# A minibinder against the Leu72 face of RsmD

A leucine on a surface loop, followed by a run of serines, marks this site on RsmD, a 16S rRNA guanine methyltransferase from Gemmatimonadota.

Target sequence: MRIIAGAWRGRTISAPPNEVVRPTADRAREAWMSMLHHELPDARVVDLFAGSGSLGLEALSRGAESCDFVELSSSALKSLRDNAAKLGAGARATIHRADALEFVQGKGPDTWDLAFADPPYNLGLGAQLATLWLEQPFSRILSVEHHAEEEMPPASDRRSWGTTGVSIYRQPSSSRSGER

Starting 65-residue binder: GLEELYALDNKFLTAHRRYSVLFYQYKALKDKSPEAKKMYFKAMKLKDKYMALKAEVDAMIEAAQ

Structure prediction before any mutation:
Amino acid sequence: MRIIAGAWRGRTISAPPNEVVRPTADRAREAWMSMLHHELPDARVVDLFAGSGSLGLEALSRGAESCDFVELSSSALKSLRDNAAKLGAGARATIHRADALEFVQGKGPDTWDLAFADPPYNLGLGAQLATLWLEQPFSRILSVEHHAEEEMPPASDRRSWGTTGVSIYRQPSSSRSGER
Amino acid sequence: GLEELYALDNKFLTAHRRYSVLFYQYKALKDKSPEAKKMYFKAMKLKDKYMALKAEVDAMIEAAQ
């Protein structure tokens, strides 16, 4: 894996052999980051299924102010720590051994500017996370990768490339409720 | 070895993630019906399972240092 753009462009990062790697190509990751290009500079980011850190480290490379990395796997955490150290992420990267659904509990809508989630497809984690966000937002924007055909809560924007889908959730305007 | 650690870590992840989905579905229910109570007990069994697996994973990591 490599960082595609920004301060660490071309730098290589590694992942453990047992990490559950869905077929997310560099092309899909680039398309995902391009959808959020204007949101990344100076953003406070959370990467909720961080793995070896590819999404969160890419966000930092592209100018994010900080990234919280949330990962539950011991082997992925080891790779994530090594990758963050290799790139010199420093105080901009904070690494949490935690479950993503638990980690977002009690967080308010301005805790992060941008939340990324790239969960495994077959457990309904992406849909559950989006449901939690819609009930009680923990970020200004939530972006979730899922299988292109997966049923997701209604999103602000949804795109797909082959079998990969991305759904983006933005906080609704308070002025849009009209006469309620 | 490393293969055994990775396999055990994956079992831990699967159990924890199944627990999390089920538990937060349970918490979202307004009424705690008998069916909701069954969801809760199933989630607690998954919690017991992943806690045991976590302890095994952590012990293997510690032994390898």

Every structure and binding outcome here was computed, and none was measured.

The binder's first helix lay across target Leu72, reaching from Ser75 to Leu101 and Leu125, while its second helix faced target Arg97. This design was the first lead.

## Around target Asp99 and Arg97

Trial 1 put lysine in place of Phe12, alanine in place of Ser20 and valine in place of Lys54, and modelled binding moved sharply downward. Binder Phe12 had touched target Leu72, Ser20 had hydrogen-bonded to target Asp99, and Lys54 had sat near the like charge of target Arg97. The variant could not be placed reliably, and no single substitution could be blamed.

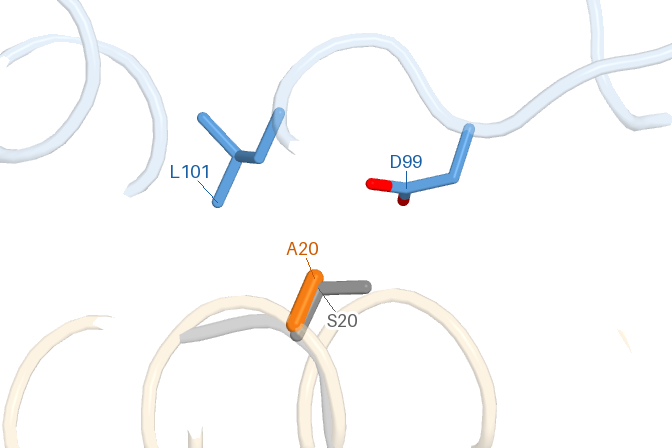
Alanine in place of Ser20, overlaid on the earlier pose near target Asp99 and Leu101, with the old side chain gray, the new orange and target residues blue. The close-ups each come from a single predicted structure, whose polar contacts are dashed; the text counts only contacts that most of the models share.

In trial 2, glutamate in place of Asp58 had a favorable predicted effect and was carried forward. The aspartate's salt bridge to target Arg97 disappeared, and the glutamate found no steady partner. Binder Lys54 also lost its close approach to Arg97, so reduced repulsion may have helped.

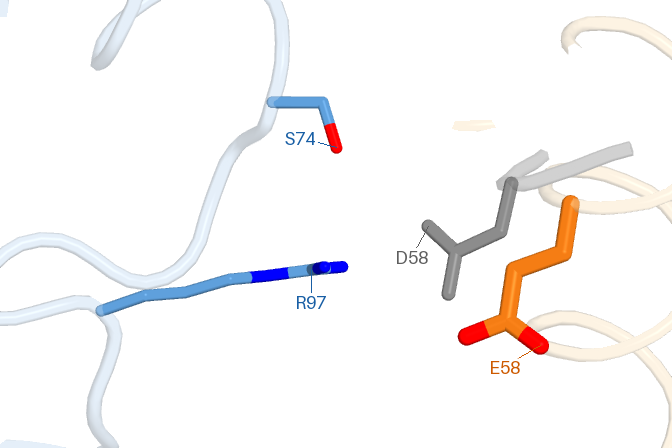
Glutamate in place of Asp58, with target Ser74 and Arg97.

With tyrosine in place of His16 in trial 3, predicted binding came out much weaker than for the current lead. The histidine had rested against target Leu72 and Asp99. The larger ring may have been hard to accommodate in this design, but there was no dependable pose to check.

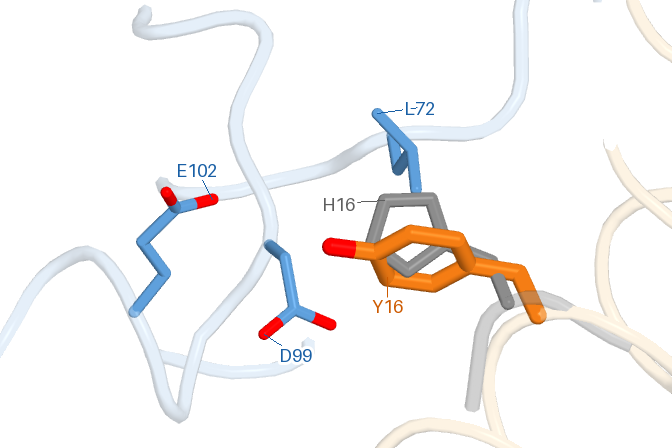
Tyrosine in place of His16, with target Leu72, Asp99 and Glu102.

Introducing threonine in place of Ser20 in trial 4 decreased the computed affinity. It kept the hydrogen bond to target Asp99 and the contact with Leu101, and added packing against Asp99 and Glu102. Perhaps the extra methyl group sat poorly beside those carboxylates.

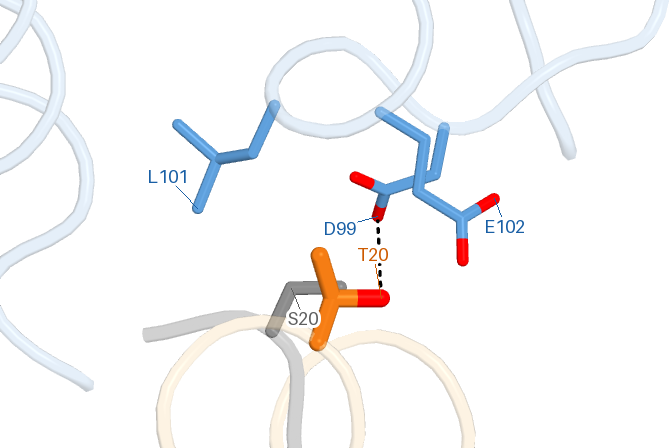
Threonine in place of Ser20, with target Asp99, Leu101 and Glu102.

## The patch around target Leu123

Trial 5 put methionine in place of Leu13, alanine in place of Arg18 and asparagine in place of Gln25, and the predicted grip was far looser. Binder Leu13 had lain against target Leu72 and Ser73, Arg18 against Leu123, and Gln25 had grazed Gln128. Disturbing the central leucine was a plausible cause, but it was not isolated and the variant's placement was uncertain.

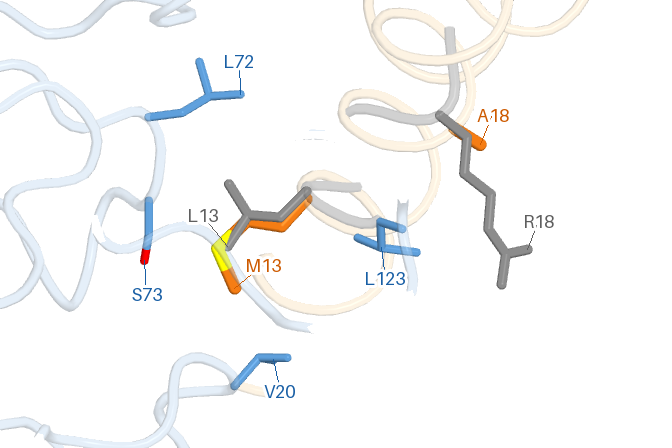
Methionine in place of Leu13 and alanine in place of Arg18, with target Val20, Leu72, Ser73 and Leu123.

In trial 6, lysine in place of Arg17 sent modelled binding steeply downward. The arginine had formed a salt bridge with target Glu71 while lying against Pro120, Leu123 and Leu125. Lysine retained the charge but gave no trustworthy pose, suggesting that the broad, flat guanidinium group had mattered as a packing surface.

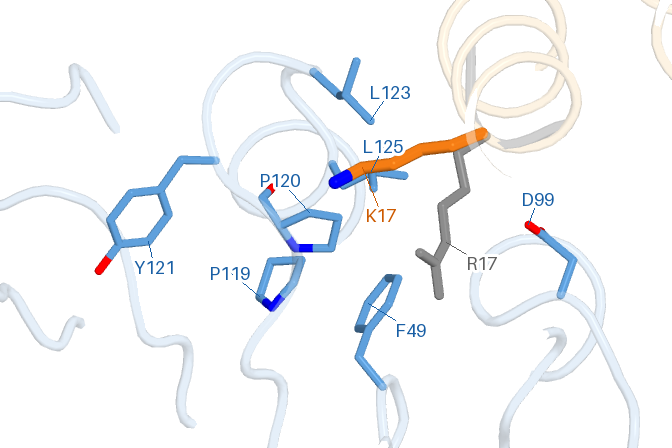
Lysine in place of Arg17, overlaid on the earlier pose near target Phe49, Asp99, Pro120, Leu123 and Leu125.

For trial 7, leucine in place of Arg18, the predicted effect was essentially null, and the current lead stayed. Both side chains leaned on target Leu123, a contact that apparently needed no charge.

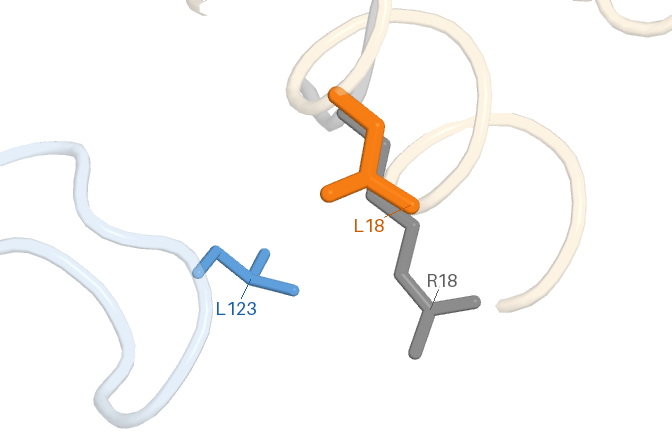
Leucine in place of Arg18, with target Leu123.

With tyrosine in place of Arg17 in trial 8, predicted binding came out far stronger, and this became the current lead. The salt bridge to target Glu71 was gone, but the ring kept Pro120, Leu123 and Leu125 and also reached Phe49 and Leu72. An aromatic ring probably filled this largely nonpolar pocket better than either basic side chain. Binder Asn10 also came into contact with target Val20.

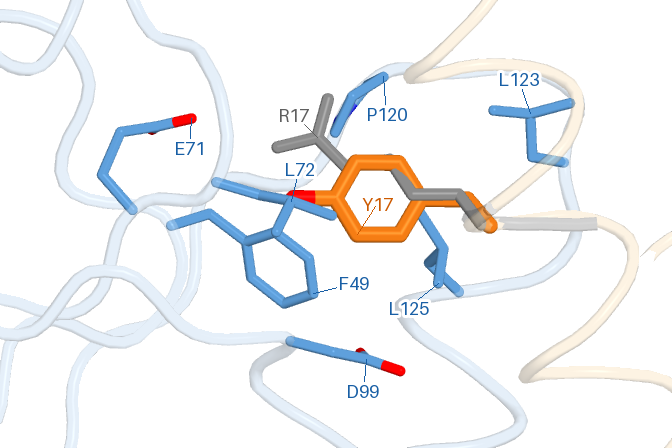
Tyrosine in place of Arg17, with target Phe49, Glu71, Leu72, Pro120, Leu123 and Leu125.

## The rim from target Glu102 to Leu132

Trial 9 introduced tyrosine in place of His16 and lysines in place of Leu53 and Glu56, which increased the computed affinity; all three were kept. Tyr16 preserved the histidine's packing against target Leu72 and Asp99 and added hydrogen bonds to Asp99 and Glu102, as suits a hydroxyl near carboxylates. Neither lysine held a steady target contact. Elsewhere, binder Phe12 left Leu72, and the hydrogen bond to target Ser73 passed from binder Asp9 to Asn10.

The same tyrosine had fared very badly in trial 3, so its effect evidently depended on context. Tyr17 or the new lysines could have made the difference.

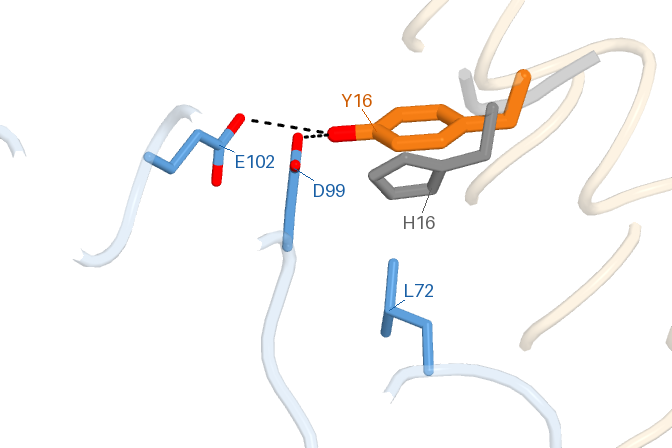
Tyrosine in place of His16, with target Leu72, Asp99 and Glu102.

With serine in place of Tyr24 in trial 10, the predicted grip was no tighter or looser, and the tyrosine stayed. The ring had covered target Leu101, Gln128 and Leu132, whereas serine reached only Gln128, with a hydrogen bond. Binder Ser20 regained its bond to target Asp99 while Tyr16 lost its bond to Glu102, so gains and losses may have cancelled.

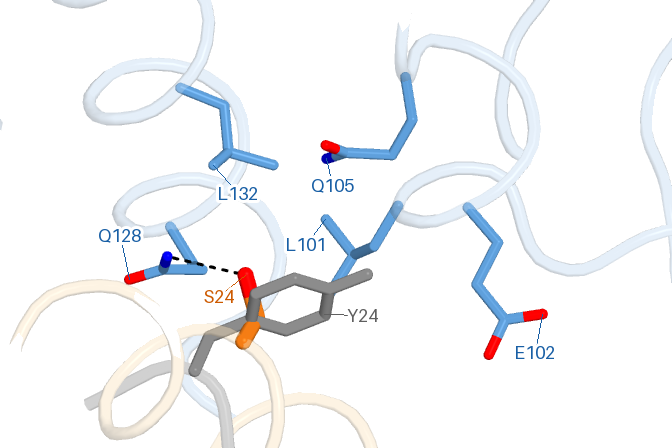
Serine in place of Tyr24, with target Leu101, Glu102, Gln105, Gln128 and Leu132.

## The Leu72 loop and its serines

In trial 11, arginine in place of Lys54 moved modelled binding downward. Both residues touched target Leu72, hydrogen-bonded to its backbone and sat close to Arg97, so the local contacts did not explain the drop. Farther off, binder Val21 traded target Gly124 for Gln128 and Tyr24 lost Leu132, hinting at a shifted helix.

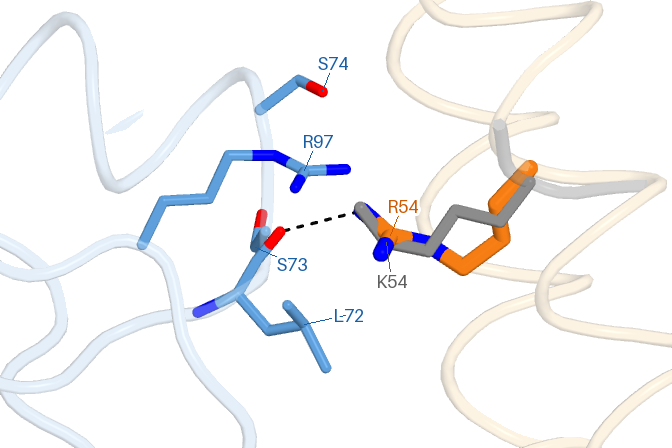
Arginine in place of Lys54, with target Leu72, Ser73, Ser74 and Arg97.

Trial 12 combined isoleucine in place of Leu13, lysine in place of Tyr16 and tyrosine in place of Ile61, and the predicted effect was unfavorable. Ile13 still met target Leu72 and Ser73, and position 61 still only brushed Ser74. Lys16 replaced the tyrosine's hydrogen bonds to target Asp99 and Glu102 with salt bridges, while binder Asn10 lost its bonds to Ser73 and Ser75. The new charge pairs did not secure a gain, though the cause of the loss remained unresolved.

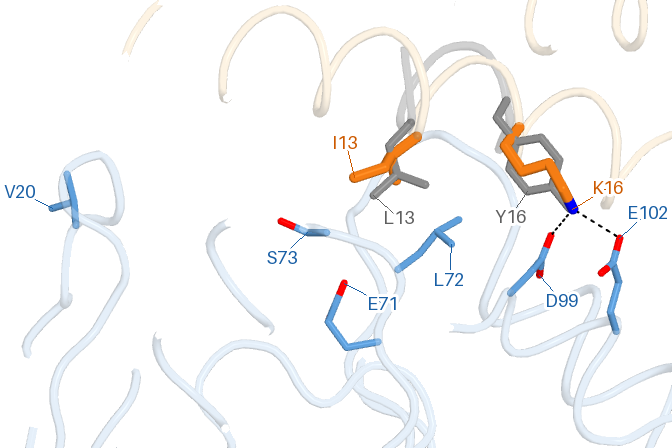
Lysine in place of Tyr16 and isoleucine in place of Leu13, with target Leu72, Ser73, Asp99 and Glu102.

With threonine in place of Asn10, arginine in place of Lys54 and asparagine in place of Glu58 in trial 13, predicted binding came out weaker. Asn10 had touched target Val20 and hydrogen-bonded to Ser73, Ser75 and the Asn18 backbone; threonine merely skimmed Asn18. Glu58, which by now formed a salt bridge with target Arg97, gave way to an asparagine bonded to Ser74. Arg54 kept the lysine's contacts but had been unfavorable alone, so the cost of the other substitutions was unclear.

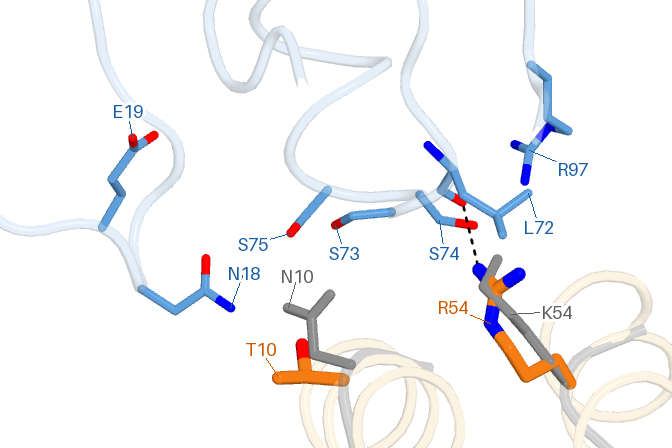
Arginine in place of Lys54 and threonine in place of Asn10, with target Asn18, Leu72, Ser73, Ser75 and Arg97.

## The flanks at target Asn18 and Leu123

Introducing lysine in place of Arg18 in trial 14 left the computed affinity about unchanged, and it was not kept. Contact with target Leu123 became marginal, suggesting that it had contributed little.

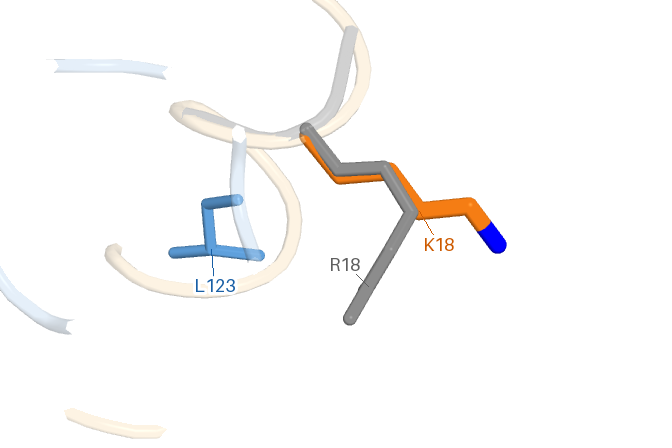
Lysine in place of Arg18, with target Leu123.

With aspartate in place of Asn10 in trial 15, the predicted grip was much as before, and the asparagine stayed. Aspartate lost target Asn18 and Val20 but kept the hydrogen bonds to Ser73 and Ser75, which were therefore probably the more useful contacts.

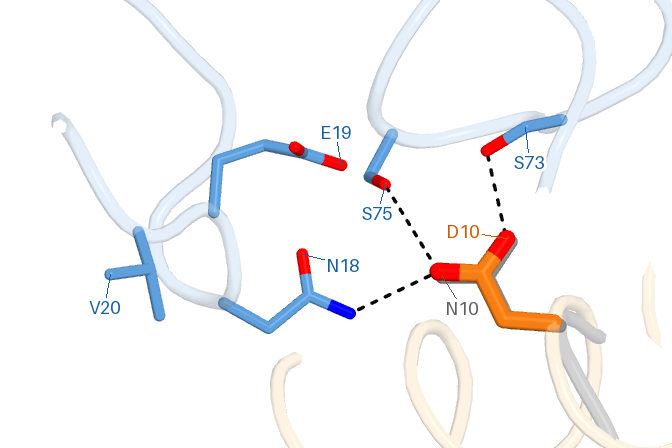
Aspartate in place of Asn10, with target Asn18, Val20, Ser73 and Ser75.

In trial 16, tyrosine in place of Arg18 moved modelled binding neither up nor down and was not adopted. The ring rested on target Leu123 as the arginine had, apparently with no further surface to cover.

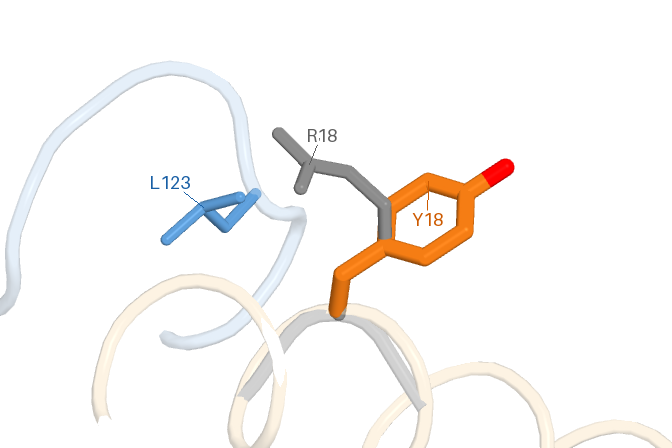
Tyrosine in place of Arg18, with target Leu123.

Trial 17 put alanine in place of Glu3, methionine in place of Ala7 and isoleucine in place of Val21, with an essentially null predicted effect, so the current lead stood. Positions 3 and 7 lost their faint contact with target Asn18. Ile21 added target Gln128 to the valine's Gly124 and Leu125, while binder Thr14 lost Leu123, perhaps an even exchange at the periphery.

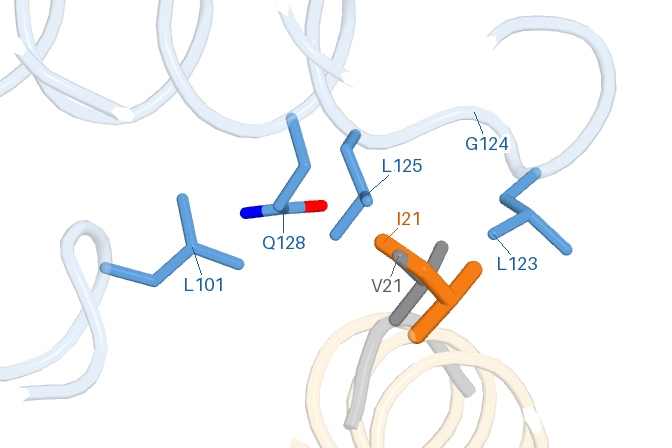
Isoleucine in place of Val21, with target Gly124, Leu125 and Gln128.

## What the target wants

The best design came from trial 9 and carried Tyr16, Tyr17, Lys53, Lys56 and Glu58. It was predicted to bind far better than the starting design, with a confidently modelled interface.

Final sequence: GLEELYALDNKFLTAYYRYSVLFYQYKALKDKSPEAKKMYFKAMKLKDKYMAKKAKVEAMIEAAQ

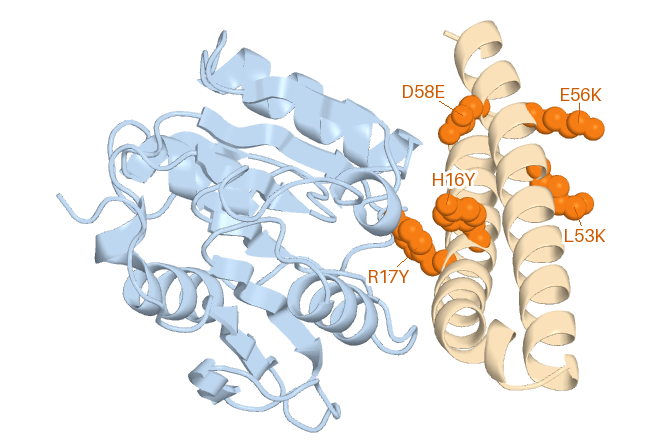
The final complex, target pale blue and binder pale orange, with side chains that differ from the start as orange spheres.

Above all, the predictions favored an aromatic ring at binder position 17, among target Phe49, Leu72, Pro120, Leu123 and Leu125. In the best design, binder Leu13, Tyr16, Met51 and Lys54 also surrounded Leu72. Tyrosine at 16 offered a hydroxyl to target Asp99 and Glu102, but was favored only alongside Tyr17, Lys53 and Lys56.

The target's serines suited short hydrogen-bonding side chains, Asp9 and either asparagine or aspartate at 10. On the second helix, glutamate was preferred to aspartate at 58 and eventually paired with target Arg97, while Lys47 paired with target Glu102. Positions 18 and 24 tolerated quite different side chains without a predicted gain.

The predictions argued against lysine at 17, threonine at 20 and arginine at 54. They also suggested caution with Leu13, although it was only ever replaced in combination.